Binding Ribonuclease VapC: Problems in Side-Chain Choice

An exposed phenylalanine stands out on one helix of bacterial ribonuclease VapC, flanked by an aspartate and an asparagine, with a second phenylalanine one turn away. This surface is the target of an 84-residue minibinder.

Target sequence: MLFDTDILIFIQRGHKKAAQIINDSPERFISVQTYMELLQDAQNKQQHTVILNFLEDFNFQILPLTENIGRHAANYVKAYSLSHNVRAGDAIIAATAVENNLTLITANNKHFKPIKELSLFVFKPET

Starting binder: DTVDLHFKIKGELKKEELKEKVKKELEKKGYEVLKMVIWFYEEKKINYVPDGVKAGDKLVILVKLKRKGSPKEEIVYVLVDIDN

Predicted starting complex, target first:
């Protein structure tokens, strides 16, 4: 599965279902976009180290950007930014999932709904 | 699964000392600890582990472990409350 940034945040918060999703995911992927978002939110070098150790120790693989990811992400923003508030980060994450034939797991599917070729798994933290 | 741990400490406990305490408690429960990542859990903002912990702190620790006698690796949450 490709993990959206919000899922990694739920994992940090100790949500029981988030741990089960990790246990049930034999291969764990994130986009370069999610990697950058996690690091951008950190306030110091120690927090960078915690994030990097987490990704390594729990076997998260970082999928590279490609020319096709960039093209599809741009098209998603062009098509859906006004109707579904698709931002560049959402578009890059979605395009990464589509190119790699991965199901995207996210807690917030409203931005991804219009992308018909995207396989979604919606994480519901309250259930 | 979630494991709840409570520690009583005077003053501050360094992060590495906390990791060792948590590891020992999990080993008493029949686990072999493989990896652990400490997340600092507060009501307001979370993502950061301070250099040490003190009374009132609440932590989320993500642990990769095995049950003794099982080949299956598991990921569990350990919720740690620090009291004085």

The binder lays three strands across target Phe58, Phe54 and their surroundings. Each variant is compared with the working design, the best so far, and its mutations carry forward only where stated. All structures and binding effects are computed estimates that experiments would have to confirm.

Problem 1. K64D changes binder Lys64 on strand 3, which rests against target Phe58 and hydrogen-bonds to Asn59 and the Asp57 backbone. Before it goes on an order sheet, does it hurt predicted binding?

Solution. Yes, predicted binding suffers greatly, and no reliable bound arrangement emerges. Aspartate is probably too short to keep the hydrogen bonds, and it brings negative charge near target Asp57.

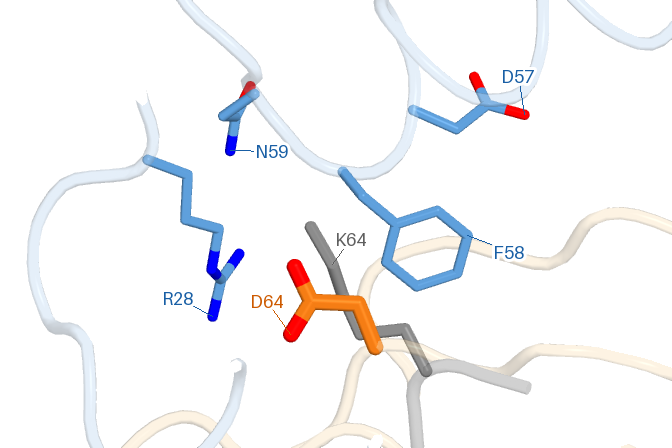
K64D beside target Arg28, Asp57, Phe58 and Asn59, with the old side chain gray, the new one orange and target residues blue. Here and below, any dashes link polar atoms that lie close in one sampled model; only those that persist from model to model count as bonds in the text.

Problem 2. I46P changes a binder loop residue touching target Gln12, and L79Y changes a strand 4 residue with no lasting contact. Would the pair be expected to bind any differently from the working design?

Solution. Yes, much more strongly in the prediction, and this becomes the working design. Binder Pro46 meets target Asp41, while binder Tyr79 lies against target Lys16 and hydrogen-bonds to the Gly14 backbone. The binder's backbone gains a bond from Lys45 to target Arg13 and loses one from Val49 to target Gln46. Proline may reshape the loop while tyrosine adds polar reach, but this variant cannot divide the credit.

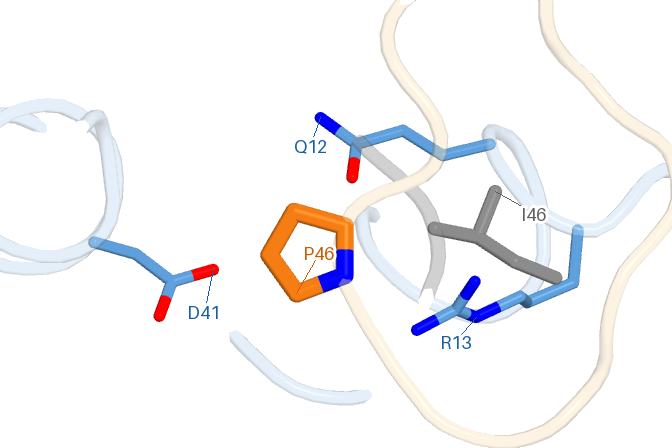
I46P with target Gln12, Arg13 and Asp41.

Problem 3. V60A shortens a binder strand 3 residue touching target Gly14, and Y79L replaces the tyrosine contacting target Gly14 and Lys16. Would they likely compromise the binder's hold?

Solution. Yes, the predicted hold weakens. Binder Ala60 only grazes target Gly14, and binder Leu79 finds no regular partner. Thinner coverage of this target loop is a plausible cause, with either mutation contributing.

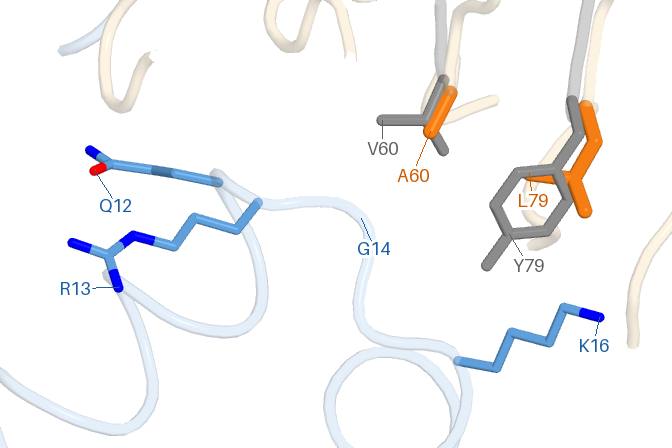
V60A and Y79L with target Gln12, Arg13, Gly14 and Lys16.

Problem 4. E42N changes a binder loop residue whose backbone hydrogen-bonds to target Arg13. In the model, does it tighten or loosen the complex?

Solution. It loosens the modelled complex. Binder Asn42 makes no persistent contact, and binder Lys45 also loses its bond to target Arg13. Since these bonds come from the backbone, glutamate may help indirectly, by positioning the loop or attracting the arginine.

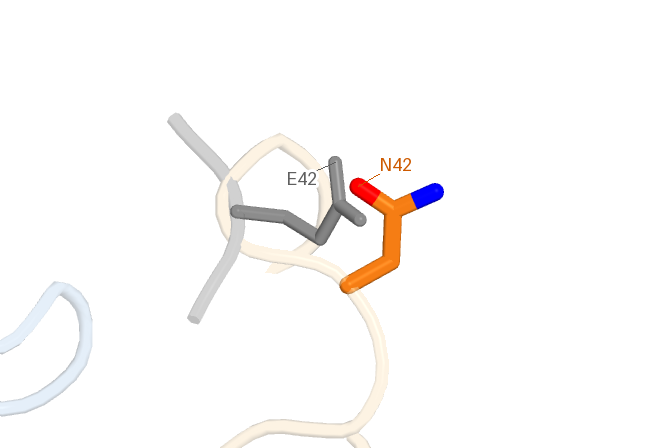
E42N with the old binder laid onto the new pose and no target residue near enough to draw.

Problem 5. K44E changes a binder loop residue whose backbone bonds to target Arg13, and L62K changes a strand 3 leucine lying against target Phe54 and Phe58. Pick the word for predicted binding: stronger or weaker?

Solution. Far weaker, by prediction, with no dependable placement of the binder. Burying lysine's charge against two aromatic rings is probably costly, although the charge reversal at position 44 may also matter.

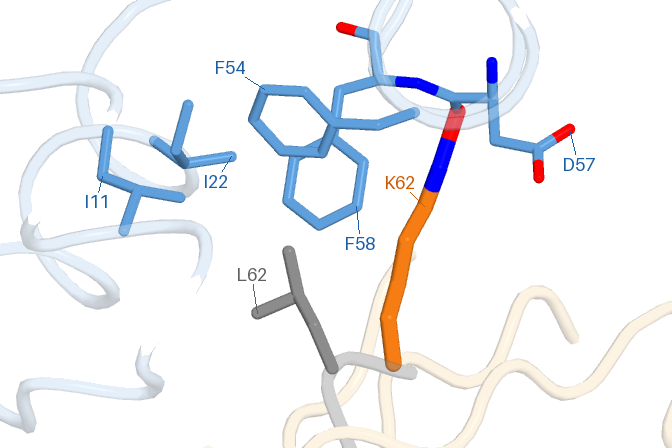
L62K with target Ile11, Ile22, Phe54, Asp57 and Phe58.

Problem 6. E42D shortens the binder glutamate whose backbone bonds to target Arg13, and Y79L removes the ring beside target Gly14 and Lys16. Should this variant be considered a downgrade?

Solution. Yes, a predicted downgrade. Neither new residue keeps a steady contact. Negative charge at binder position 42 does not preserve the bond to target Arg13 here, but the two mutations' costs cannot be separated.

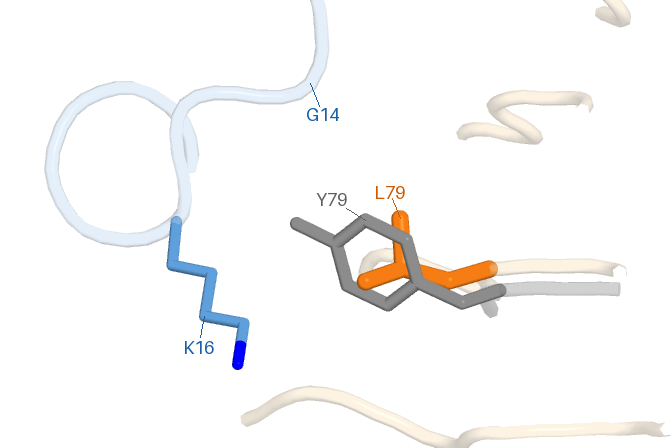
Y79L with target Gly14 and Lys16.

Problem 7. K45W replaces a binder loop lysine that reaches target Arg13 through a backbone hydrogen bond. Before ordering it, should we expect it to hurt binding?

Solution. No, it helps predicted binding greatly, and K45W joins the working design. In place of that bond, binder Trp45 spreads across target Ile9, Gln12 and Arg13. Its broad ring probably shields both the isoleucine and the nonpolar stems of the two polar side chains from water.

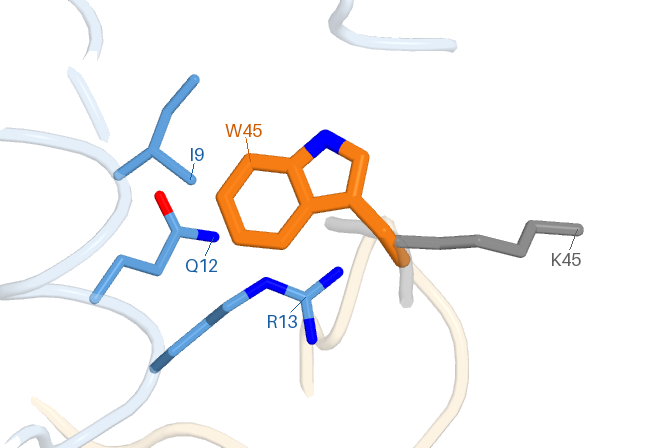
K45W with target Ile9, Gln12 and Arg13.

Problem 8. I75H changes a binder strand 4 residue that touches target Ile22 and Phe58 and bonds through its backbone to Asn23. Y79L accompanies it, replacing the partner of target Gly14 and Lys16. Would modelled binding be any different?

Solution. Yes, modelled binding is much weaker, and the complex has no trustworthy geometry. Polar histidine likely suits this greasy patch poorly, on top of any cost of losing the tyrosine.

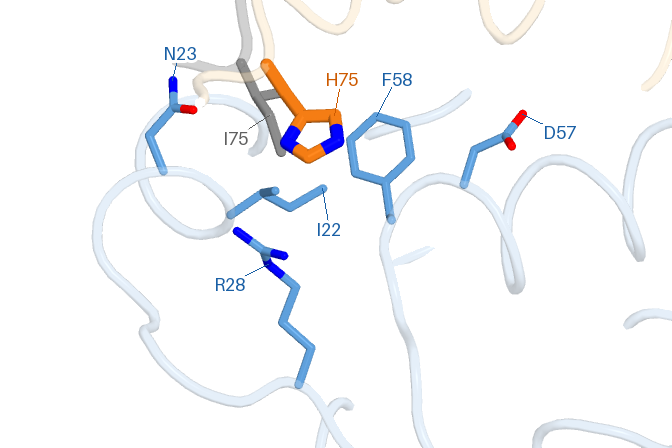
I75H with target Ile22, Asn23, Arg28, Asp57 and Phe58.

Problem 9. W39R replaces a binder strand 2 tryptophan resting on target Gln12 and Phe54, and E74A trims a strand 4 glutamate that just brushes target Asn23. Are they likely to compromise the hold?

Solution. Yes, the computed hold is weaker. Binder Arg39 touches and hydrogen-bonds to target Gln12 but leaves Phe54, which binder Val37 now contacts. Binder Ala74 still brushes target Asn23. Lost aromatic packing may outweigh the new bond, though E74A could share the blame.

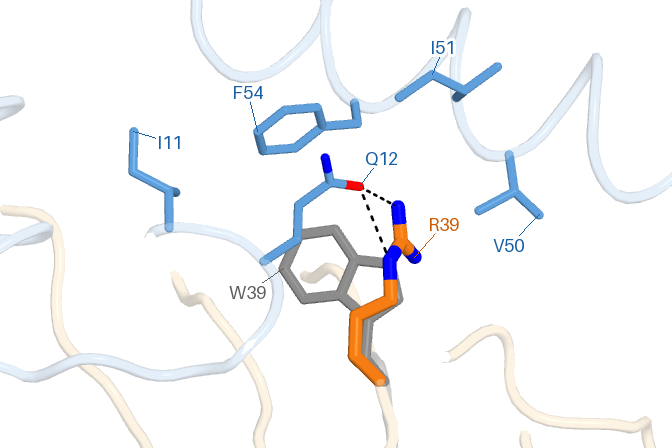
W39R with target Ile11, Gln12, Val50, Ile51 and Phe54.

Problem 10. K15E reverses a charge on binder helix 1 that grazes target Gln46, and E74A removes one that grazes target Asn23. Does the modelled complex tighten or loosen?

Solution. It loosens greatly in the model. Binder Glu15 has no stable contact, while Ala74 keeps its faint one. Elsewhere, binder Tyr41, Trp45 and Asn47 lose contacts with target Gly14, Ile9 and the Gln12 backbone, respectively. The mutated residues' own contacts do not explain so large a loss.

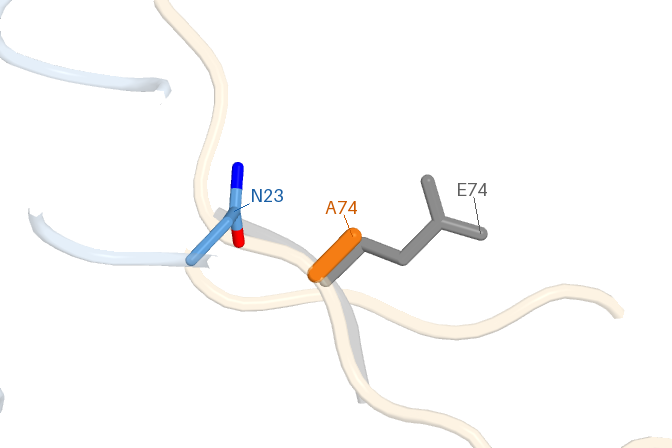
E74A with target Asn23.

Problem 11. W39L puts leucine in place of the binder tryptophan spanning target Gln12 and Phe54. Which word fits its predicted binding: stronger or weaker?

Solution. Weaker, by a wide predicted margin. Binder Leu39 keeps target Gln12 but misses Phe54, and binder Asn47 loses its bond to the target Gln12 backbone. Hydrophobic character alone seems insufficient. Leucine lacks tryptophan's span, and also the hydrogen bond that may have softened the loss with arginine.

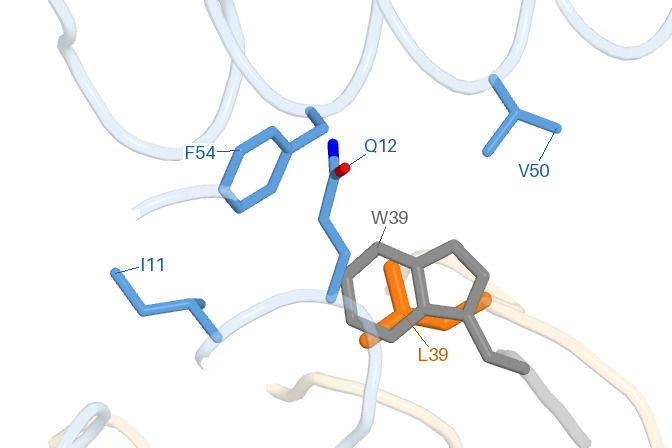
W39L with target Ile11, Gln12, Val50 and Phe54.

Problem 12. E74D shortens the binder glutamate that skims target Asn23, keeping its charge. Should we count it as a downgrade from the working design?

Solution. Yes, a large predicted downgrade. Binder Asp74 still skims target Asn23, so the local contacts offer no explanation. Farther away, binder Tyr41 leaves target Gly14, and binder Tyr48 leaves target Gln47 and Ile51. Aspartate generally suits strands poorly and might shift how the sheet sits.

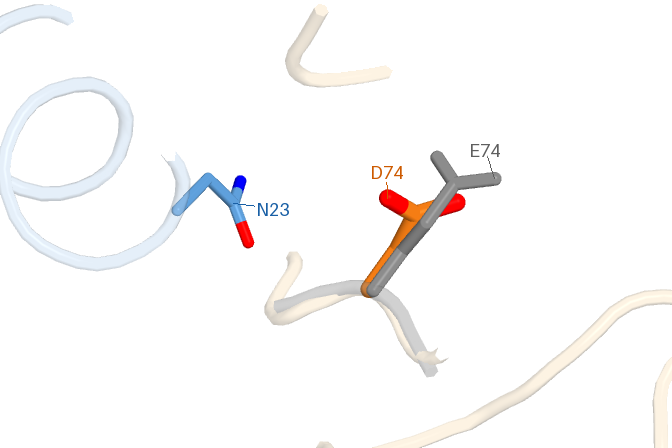
E74D with target Asn23.

Problem 13. Y79L alone replaces the binder tyrosine that bonds to the target Gly14 backbone and leans on Lys16. Before it is ordered, does it hurt computed binding?

Solution. Yes, computed binding suffers. Leucine holds neither contact, and binder Tyr41 slips off target Gly14. This isolates a contribution from binder Tyr79, probably through the reach of its ring and hydroxyl.

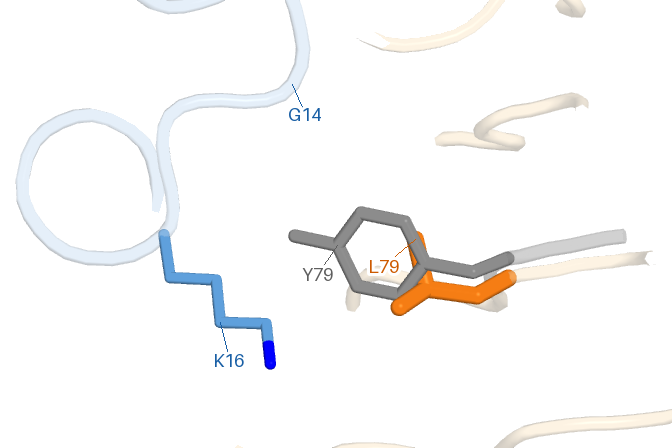
Y79L beside target Gly14 and Lys16.

Problem 14. K15D changes the binder lysine grazing target Gln46, and K64E changes the one engaging target Asp57, Phe58 and Asn59. Would this variant be expected to bind any differently?

Solution. Yes, far more weakly in the prediction, which settles on no convincing complex. Both acids tried at binder position 64 fit repulsion by target Asp57, although K15D may contribute here.

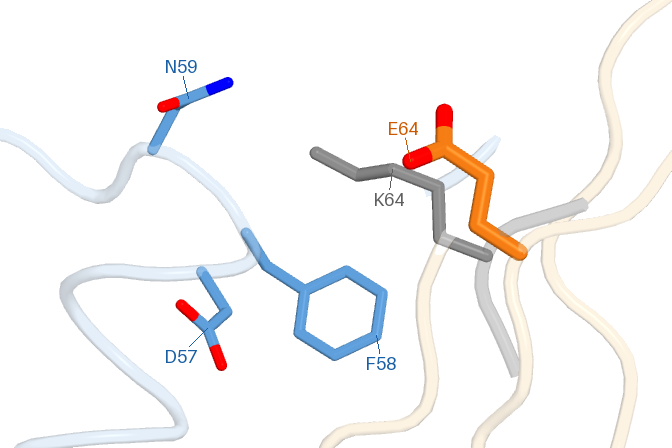
K64E with target Asp57, Phe58 and Asn59.

Problem 15. Y77F removes the hydroxyl from binder Tyr77 on strand 4, which bonds to the target Ile11 backbone and nestles among Ile11, Gly14, His15, Lys16 and Ala19. Would it likely compromise the hold?

Solution. Yes, the predicted hold weakens sharply. Binder Phe77 retains most of the packing but loses the hydrogen bond and target Lys16. The hydroxyl probably anchors the ring by satisfying a backbone group near the end of the target helix.

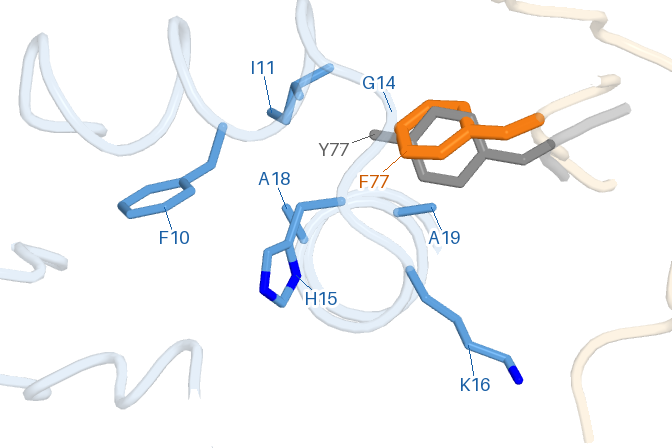
Y77F with target Ile11, Gly14, His15, Lys16 and Ala19 among the residues drawn.

Problem 16. Y79T puts a small hydroxyl-bearing residue in place of the binder tyrosine contacting target Gly14 and Lys16. In the model, does the complex tighten or loosen?

Solution. The modelled complex loosens greatly. Binder Thr79 makes no sustained contact, and binder Lys35, Tyr41 and Asn47 also lose interactions. Like leucine, threonine seems too short to reach the target loop, despite its hydroxyl.

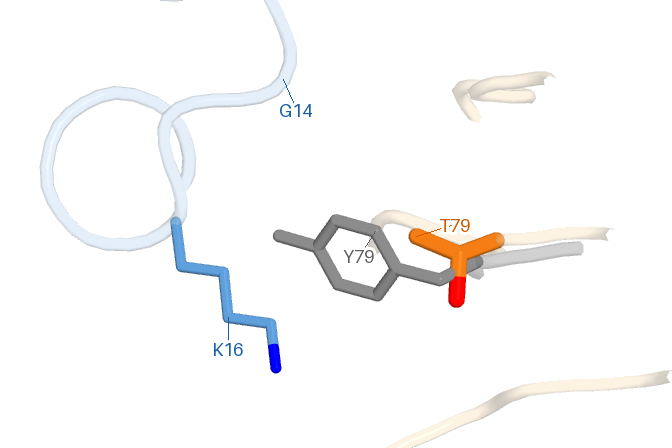
Y79T with target Gly14 and Lys16.

Problem 17. N47A changes a binder loop asparagine that hydrogen-bonds to both the backbone and side chain of target Gln12. Choose the word for predicted binding: stronger or weaker?

Solution. Much weaker, as predicted by the model. Binder Ala47 touches target Gln12 without either bond, and binder Tyr48 loses target Val50 and Ile51. Packing gained elsewhere does not compensate, suggesting that the asparagine's amide holds this loop in place.

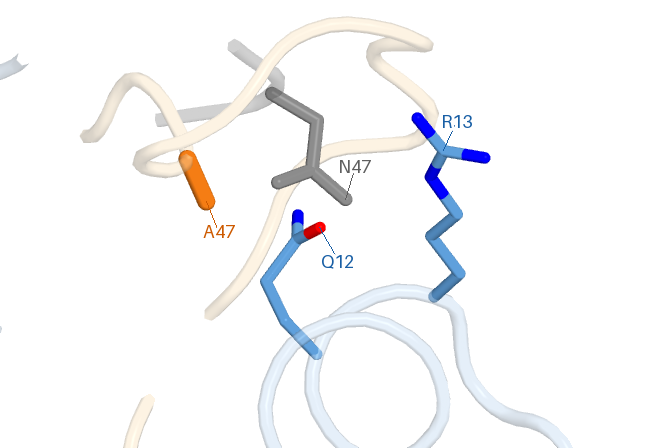
N47A with target Gln12 and Arg13.

The best design overall is the variant from Problem 7, carrying K45W, I46P and L79Y. It is predicted to bind far better than the start, with a confidently modelled interface.

Final binder: DTVDLHFKIKGELKKEELKEKVKKELEKKGYEVLKMVIWFYEEKWPNYVPDGVKAGDKLVILVKLKRKGSPKEEIVYVYVDIDN

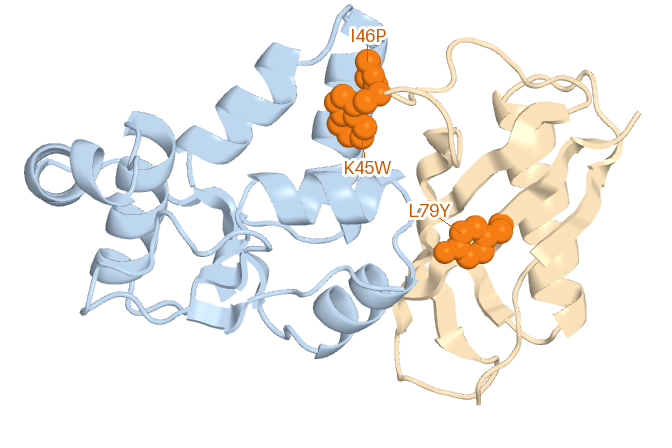
The final complex, with the target pale blue, the binder pale orange and side chains that differ from the start as orange spheres.

The predictions favor large aromatic residues and well-placed hydrogen bonds along target Ile9 to Lys16. On the binder, that means tryptophan at 45 for broad packing, tryptophan at 39 to bridge target Gln12 and Phe54, tyrosines at 77 and 79 to reach the target backbone, and asparagine at 47 to pair with target Gln12. Single mutations support each choice, as they do lysine at 64 beside target Asp57. Evidence for binder Pro46, Val60 and the hydrophobic Leu62 and Ile75 against the target's phenylalanines comes only from paired mutations.

The predictions disfavor acids at binder position 64, smaller side chains at 39 and 79, and, less certainly, polar residues at 62 and 75 or acids at 15. They also favor keeping binder Glu42, Glu74 and the Tyr77 hydroxyl, since even modest changes there weaken computed binding.